Nanobody mutations against a Ger(x)C spore germination domain

The surface in question runs along a strand near the target's N-terminus, the helix beside it, and a few neighbouring strand and loop residues. The target is a Ger(x)C family spore germination C-terminal domain-containing protein from Bacillaceae, and the binder is a nanobody. Every structure and effect described here comes from computation, not measurement.

Target sequence: KIKGVVRITSSSVKINAVRDGEKFHFNIHVDAKGTLTDLEEHLSSKKIEELVTKQIEAEIRSTYQNGIDKEIDVYSLKNILFHDRVKPQQLKNYTLSTNSIKNVTVNFLLENRGLYD

Starting nanobody: QVQLQESGGGLVQAGGSLRLSCAASGSIYRINIMGWYRQAPGKEREFVAGISRGGSTNYADSVKGRFTISRDNAKNTVYLQMNSLKPEDTAVYYCAVGNVILLDGDYDYESYYDYWGQGTQVTVSS

Backbone model:
Amino acid sequence: KIKGVVRITSSSVKINAVRDGEKFHFNIHVDAKGTLTDLEEHLSSKKIEELVTKQIEAEIRSTYQNGIDKEIDVYSLKNILFHDRVKPQQLKNYTLSTNSIKNVTVNFLLENRGLYD
Amino acid sequence: QVQLQESGGGLVQAGGSLRLSCAASGSIYRINIMGWYRQAPGKEREFVAGISRGGSTNYADSVKGRFTISRDNAKNTVYLQMNSLKPEDTAVYYCAVGNVILLDGDYDYESYYDYWGQGTQVTVSS
């Protein structure tokens, strides 16, 4: 187990839809930057970025699933379909599921690592 | 900016229960951790409980087993269910949020929390 706290200083999220027959799958792309404090072990910047990337993906998927369990579209995925000209009748009956999120790609840049490695 | 609104405080008999709520609004994408602190008269503010966006929780020893923190990420709301209340739980309870990610560790340091609510009074009578 690795102790550390990452403070997110900036982030952006892009989501695109891909048609798969009568269903849609969504890809989520996150760019984030942050600083690391309270690290108890020496780790390379690459390892730190890998750990943070995995944590952000897990939190994105967990947040989505919690919304689905409550019938809430927390990322407004259906609004993306509306802007992609999916017909209103198809959208009205379209149900999001756990599998609607296909890929989550996270690109995290560590800003304050300069004395590591 | 993030605005925080606490609710649910009040007067309760020892052994009773209360549920605190705190709703966040504004720049809510800057919220990763949410937590509760409390301050009794004449004492320093102390950590009560914290929760990550992914649901990981952390409790002060004095409240473990009696208090439960939870959050609703869709509503950006954090809750504190307080059971088996004691007079020593009497305090102003503050909601706090921050934009930090836990790799593994305790998040009971005030510097991790960027935004704070106004507080809600909890009074437990004997």
């Amino acid at each position: 187990k690795i102790k550390g706290v990452v403070r997110i200083t900036s982030s952006s999220v892009k989501i695109n839809a891909v048609r798969d027959g009568e269903k849609f799958h969504f890809n989520i792309h996150v760019d984030a930057k942050g600083t690391l404090t309270d690290l108890e072990e020496h780790l390379s910047s690459k390892k730190i970025e890998e750990l943070v990337t995995k944590q952000i993906e897990a939190e994105i998927r967990s947040t989505y699933q919690n919304g689905i369990d409550k019938e809430i579209d927390v990322y407004s995925l259906k609004n993306i379909l509306f802007h992609d000209r999916v017909k209103p009748q198809q959208l009205k009956n379209y149900t999001l599921s756990t599998n609607s999120i296909k890929n989550v790609t996270v690109n995290f840049l560590l800003e304050n690592r300069g004395l590591y490695d | 900016q993030v605005q925080l609104q606490e609710s649910g405080g009040g007067l309760v008999q020892a052994g009773g229960s209360l549920r605190l709520s705190c709703a966040a609004s504004g720049s809510i994408y800057r919220i990763n951790i949410m937590g509760w602190y409390r301050q009794a008269p004449g004492k320093e503010r102390e950590f009560v409980a914290g929760i990550s966006r992914g649901g990981s929780t952390n409790y002060a020893d004095s409240v473990k087993g009696r208090f439960t923190i939870s959050r609703d990420n869709a509503k950006n709301t954090v809750y504190l269910q307080m059971n088996s209340l004691k007079p020593e739980d009497t305090a102003v309870y503050y909601c706090a949020v921050g934009n930090v990610i836990l790799l593994d560790g305790d998040y009971d340091y005030e510097s991790y929390y960027d935004y704070w609510g106004q507080g809600t009074q909890v009074t437990v009578s004997s």

Numbering is sequential along each chain, not by an antibody scheme. Each round mutates the template, meaning the best nanobody so far, and is compared with it.

Round 1. True or false: D104Y and Y109K, both in CDR3, strengthen predicted binding.

Prediction: True, binding improves, and this variant becomes the template. The starting nanobody has no dependable placement on the target. Now Tyr104 lies against target Ile2, Lys3 and Gly4, with a backbone hydrogen bond to Gly4, while Lys109 forms a salt bridge with target Asp38. A broad ring and a complementary charge could both help, but their effects cannot be separated.

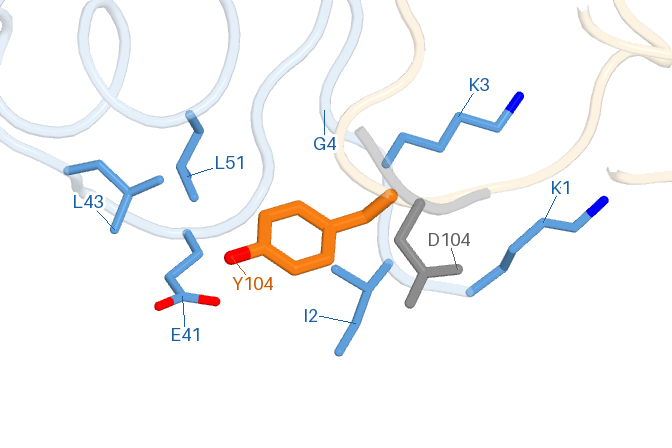
D104Y near target Ile2, Lys3 and Gly4, with the old side chain gray, the new one orange and target residues blue. These views use one predicted model apiece and draw its polar contacts as dashes; some don't hold up in repeat predictions, and the text doesn't count them.

Round 2. Were CDR3 to carry V100I and Y112I, how would the nanobody fare?

Prediction: Likely worse than the template. Val100 rests on target Val5 and Arg7, while Tyr112 covers Val5 and hydrogen-bonds to target Asp38. Isoleucine adds bulk at the first site and removes the ring and hydroxyl at the second. Either could explain why the variant cannot be placed reliably.

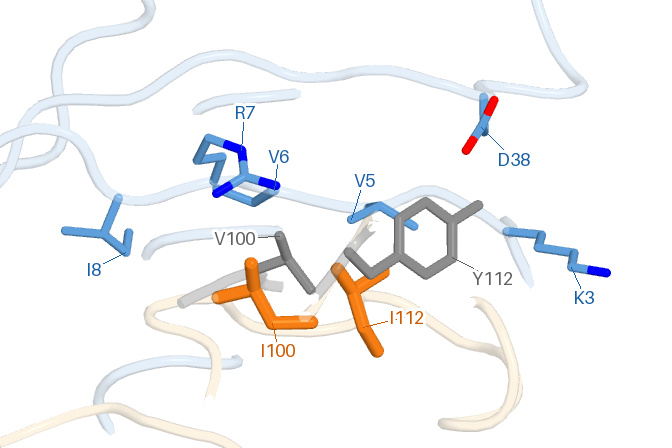
V100I and Y112I beside target Val5, Arg7 and Asp38.

Round 3. Is predicted binding preserved with G54R in CDR2 and N99I, L103S and Y112F in CDR3?

Prediction: No, it is greatly reduced, and the binding mode becomes uncertain. In the template, Gly54 only grazes target Glu59 and Ser62. Asn99 and Leu103 pair their backbones with target Ile8 and Gly4, and Leu103 also contacts target Leu51. Serine gives up that nonpolar bulk, and Phe112 lacks the hydroxyl for Asp38, but no single mutation can be blamed.

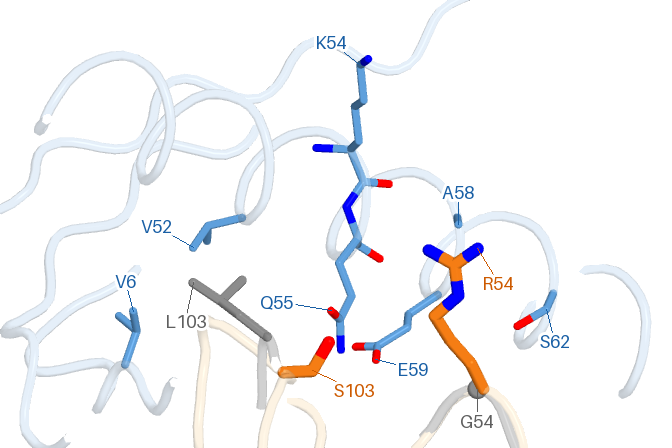
L103S and G54R, laid onto the earlier design's pose, near target Val52, Gln55, Glu59 and Ser62.

Round 4. True or false: the CDR3 mutations D108Q and S111D strengthen predicted binding.

Prediction: False; binding is essentially unchanged, so the template stays. Asp108 only brushes target Lys3, and Gln108 finds no lasting partner. Asp111 keeps Ser111's hydrogen bond to target Arg7, probably because that bond uses the backbone. New contacts from binder Arg53 to target Thr63 and binder Ala74 to target Asn66 bring no net gain.

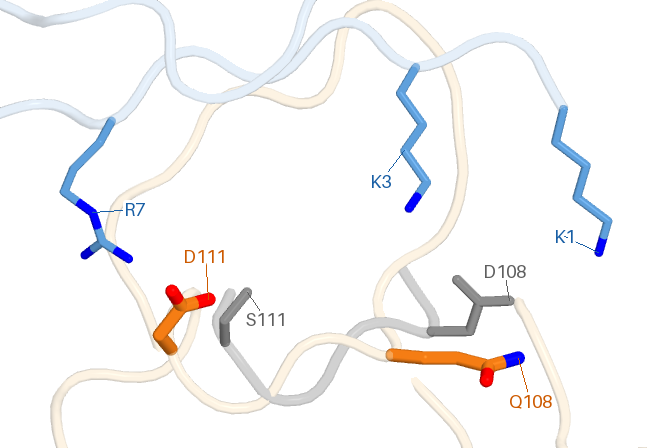
S111D and D108Q near target Lys1, Lys3 and Arg7.

Round 5. How would a nanobody with L103Y and Y112W in CDR3 compare with the template?

Prediction: Likely far worse. Leu103 fits against target Gly4 and Leu51, and Tyr112 links target Val5 and Asp38. Both replacements are larger, and tryptophan has no hydroxyl. No trustworthy complex emerges, so crowding at either site is only a guess.

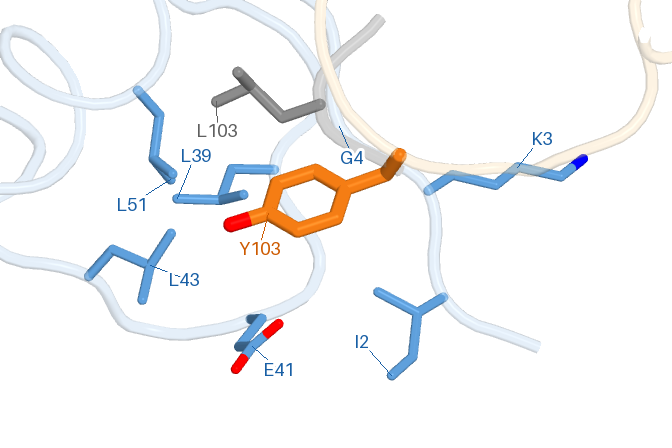
L103Y among target Ile2, Gly4, Leu43 and Leu51.

Round 6. Does predicted binding hold up with V100Y and Y104F in CDR3?

Prediction: No, it is reduced. Phe104 keeps the tyrosine's contacts and adds target Leu43. Tyr100 still covers target Val5 and Arg7 and gains a hydrogen bond to Arg7, while binder Gly54 gains one to target Glu59. However, binder Ser111 loses its bond to Arg7, perhaps because the new ring at 100 disturbs that area.

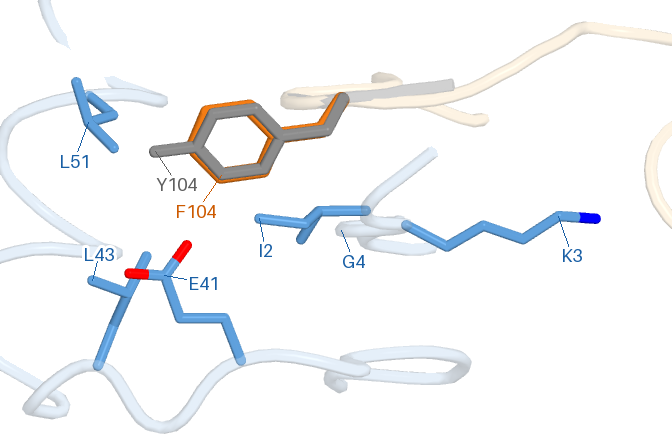
Y104F near target Ile2, Lys3, Gly4 and Leu43.

Round 7. True or false: G105Y with D114H, in CDR3, improves predicted binding.

Prediction: False; binding gets weaker, with no clear placement. Gly105 makes a backbone hydrogen bond with target Ile2, and Asp114 forms a salt bridge with target Arg7. Histidine removes the negative charge, and tyrosine restricts a flexible backbone position. Either may matter.

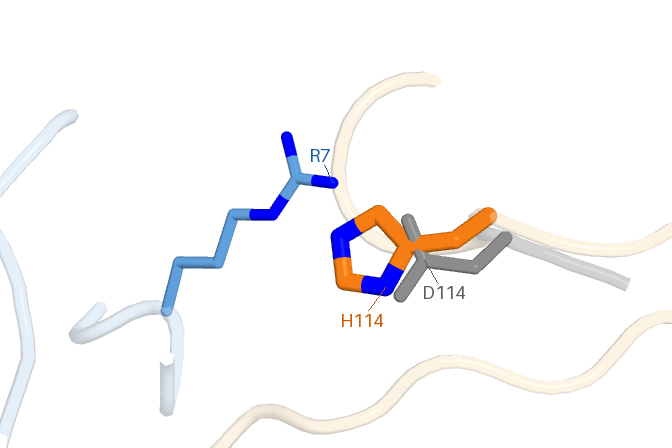
D114H beside target Arg7.

Round 8. Were the nanobody to carry only V100F, in CDR3, how would it fare?

Prediction: Likely worse than the template. Phe100 keeps valine's contacts with target Val5 and Arg7 and reaches target Thr37 too, yet binder Ser111 again loses its bond to Arg7. Both aromatic replacements bring this loss, which suggests that a ring here interferes with its neighbours.

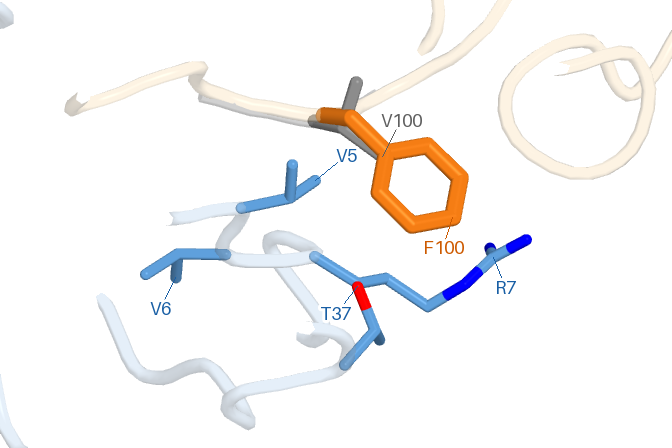
V100F beside target Val5, Arg7 and Thr37.

Round 9. Is predicted binding preserved in the CDR3 variant I101W, K109H?

Prediction: No, it falls sharply, and the arrangement of the complex is in doubt. Ile101 pairs its backbone with target Val6 and nestles among target Ile8, Val52 and Gln55, between strand and helix. Tryptophan may be too large there, and mostly neutral histidine is a poor substitute for lysine opposite target Asp38.

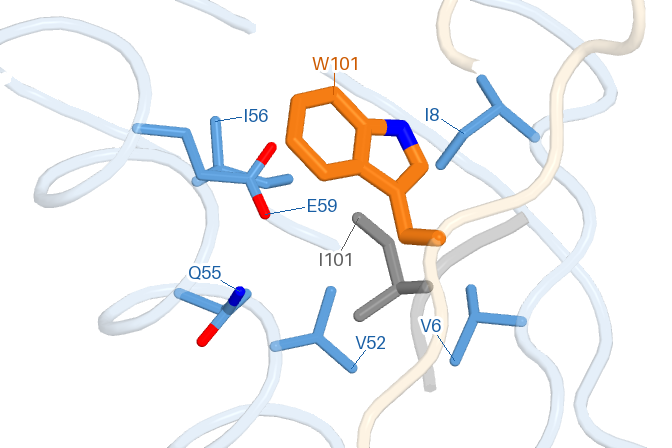
I101W among target Val6, Ile8, Val52 and Gln55.

Round 10. True or false: L103N and G105I in CDR3 tighten predicted binding.

Prediction: False; binding gets much weaker, and no reliable fit is found. Asparagine brings a polar amide to where Leu103 meets target Leu51, while branched isoleucine may hinder the backbone bond that Gly105 makes with target Ile2. Their shares of the loss are unknown.

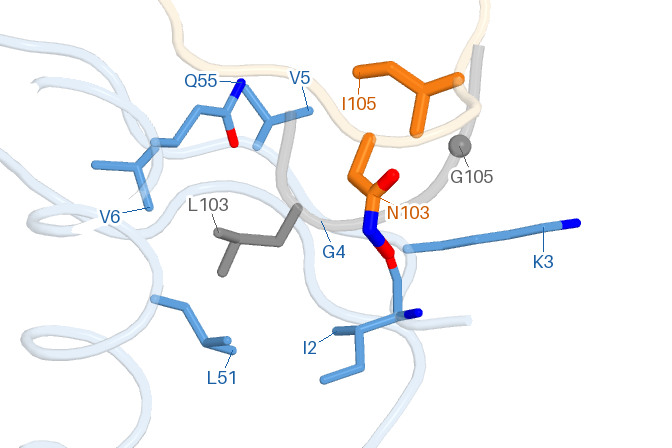
L103N and G105I near target Ile2, Gly4 and Leu51.

Round 11. With N99S alone in CDR3, how would the nanobody compare?

Prediction: Likely worse than the template. Asn99 lies against target Ile8 and pairs with its backbone. Serine could make the same backbone bond, yet the variant has no convincing placement, implying that the asparagine side chain itself helps hold the loop.

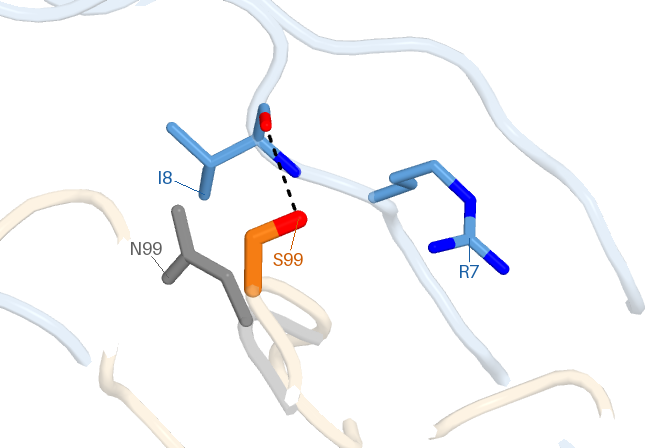
N99S beside target Arg7 and Ile8.

Round 12. Does predicted binding survive N99L, V100E, I101Y and S111E, all in CDR3?

Prediction: No, it is greatly reduced, leaving the complex poorly defined. All four original residues contact the target strand between Val5 and Ile8. Glutamates might seem to suit target Arg7, but Glu100 also puts charge against nonpolar target Val5. Meanwhile the amide at 99 is gone and a ring replaces Ile101, so the cause remains open.

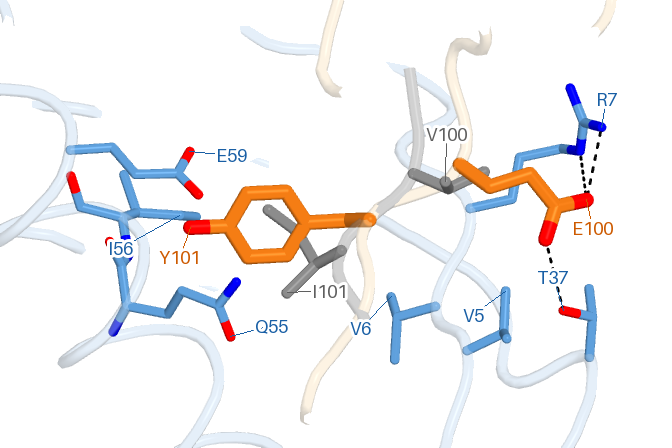
I101Y and V100E near target Val5, Arg7, Gln55 and Ile56.

Round 13. True or false: G54I in CDR2, with G105S, D106M and K109R in CDR3, strengthens predicted binding.

Prediction: False; binding gets weaker. Ile54 settles against target Glu59, Arg109 keeps the salt bridge to target Asp38, and Met106 drops a faint contact with target Lys1. Ser105 lacks glycine's bond to target Ile2, binder Tyr104 lets go of target Gly4, and binder Leu103 leaves target Leu51. This end of the loop seems to peel away, possibly because it needs glycine's flexibility.

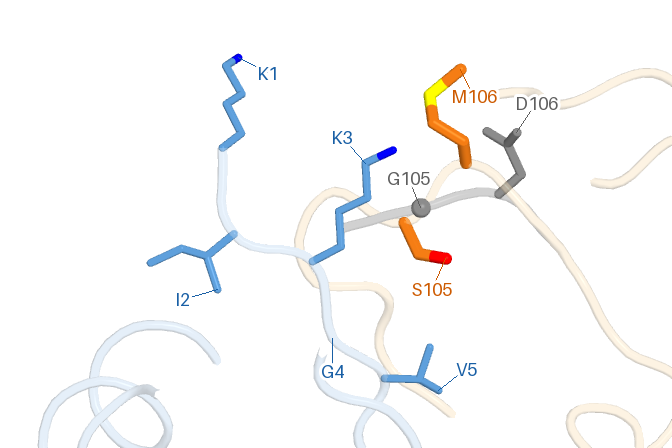
G105S and D106M near target Lys1, Ile2, Lys3 and Gly4.

Round 14. Were CDR3 to carry L102V, how would the nanobody fare?

Prediction: Likely far better, and this variant becomes the template. Both leucine and valine rest on target Val5. Binder Tyr112 gains contact with target Thr37, while binder Leu103 loses its packing against target Gly4. These small shifts hardly explain so large a gain, though valine's compact shape and preference for strands may suit this stretch of paired backbone.

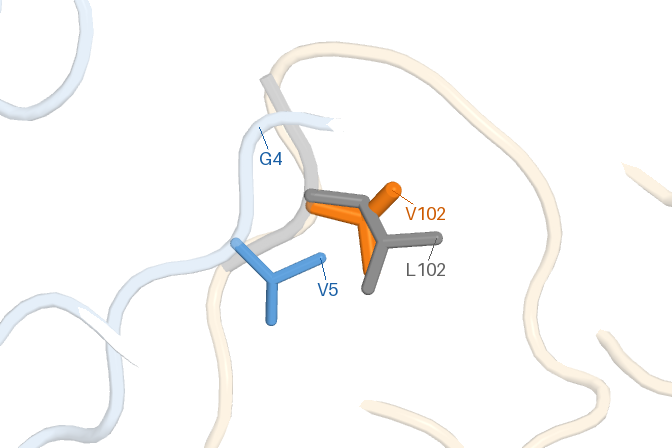
L102V beside target Gly4 and Val5.

Round 15. Is predicted binding preserved with Y112G in CDR3?

Prediction: No, it is reduced. Tyr112 covers target Val5 and Thr37 and hydrogen-bonds to target Asp38, whereas glycine merely skims target Arg7. Binder Val102 also loses target Val5, Asn99 loses a hydrogen bond to target Ile8, and Asp108 loses a salt bridge to target Lys3. New packing by binder Tyr29 and Leu103 does not compensate, suggesting that the tyrosine supports the wider loop.

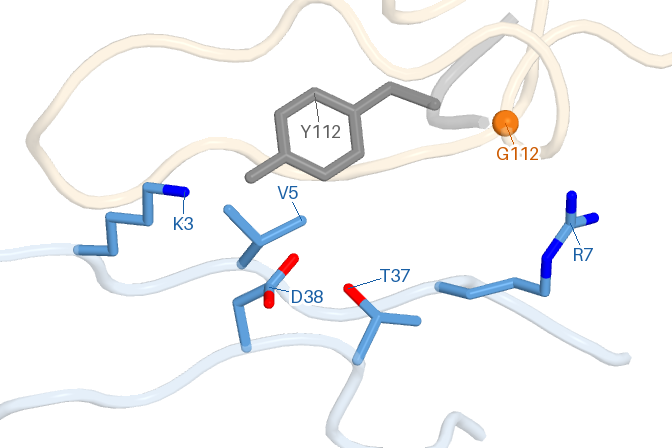
Y112G near target Val5, Arg7, Thr37 and Asp38.

Round 16. True or false: R30S and N32T in CDR1, with S52N and N58G in CDR2, strengthen predicted binding.

Prediction: True, binding improves, and all four enter the template. Positions 30 and 58 have no persistent target contact before or after. Thr32 gives up slight contacts with target Ile8 and Glu59, and Asn52 just reaches target Gln55 and Glu59. The benefit may be indirect: binder Tyr29 now meets target Tyr75, Arg53 forms a salt bridge with target Glu59, and Ile101 reaches target Ile56. No one mutation can take the credit.

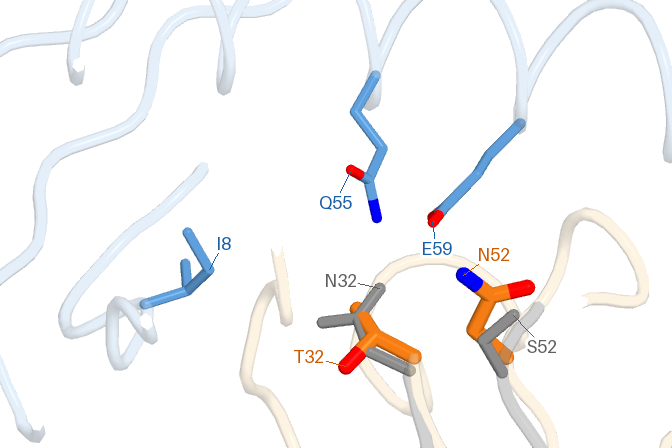
N32T and S52N near target Ile8, Gln55 and Glu59.

This last template is the best design overall, with a confidently modelled interface and far better predicted binding than the start. It carries R30S, N32T, S52N, N58G, L102V, D104Y and Y109K.

Final nanobody: QVQLQESGGGLVQAGGSLRLSCAASGSIYSITIMGWYRQAPGKEREFVAGINRGGSTGYADSVKGRFTISRDNAKNTVYLQMNSLKPEDTAVYYCAVGNVIVLYGDYDKESYYDYWGQGTQVTVSS

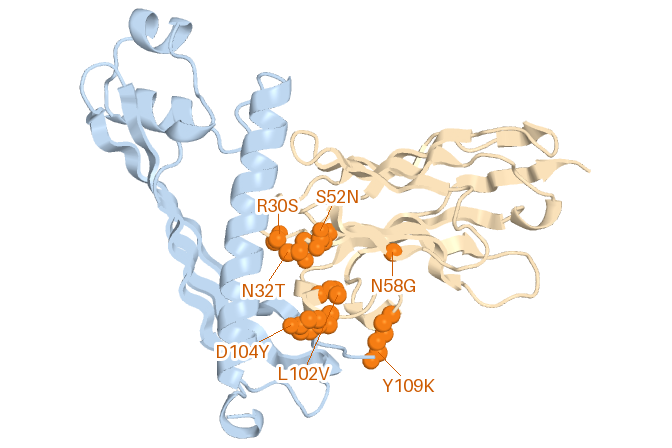
The final complex, with the target pale blue, the binder pale orange and side chains that differ from the start as orange spheres.

The predictions favor a CDR3 that pairs its backbone with target Gly4, Val6 and Ile8. Along it, they favor asparagine at 99, compact valines at 100 and 102 over target Val5, and aliphatic Ile101 and Leu103 facing the helix around target Leu51 to Ile56. An aromatic at 104, glycine at 105 and tyrosine at 112 complete the fit.

Around this core, the favored design matches charges, with binder Lys109 opposite target Asp38, Asp114 opposite Arg7, Arg53 opposite Glu59, and framework Asp72 opposite Lys70. Binder Tyr29 covers target Val13 and Tyr75, though it, Arg53 and Asp72 are never mutated.

The clearest things to avoid are a ring at 100 and the loss of the amide at 99 or the tyrosine at 112. Replacing Ile101, Leu103, Gly105 or Asp114 also looks unfavorable, but only on evidence from combined mutations. On this surface, the predictions favor side chains that leave the backbone pairing intact over larger ones that merely add contacts.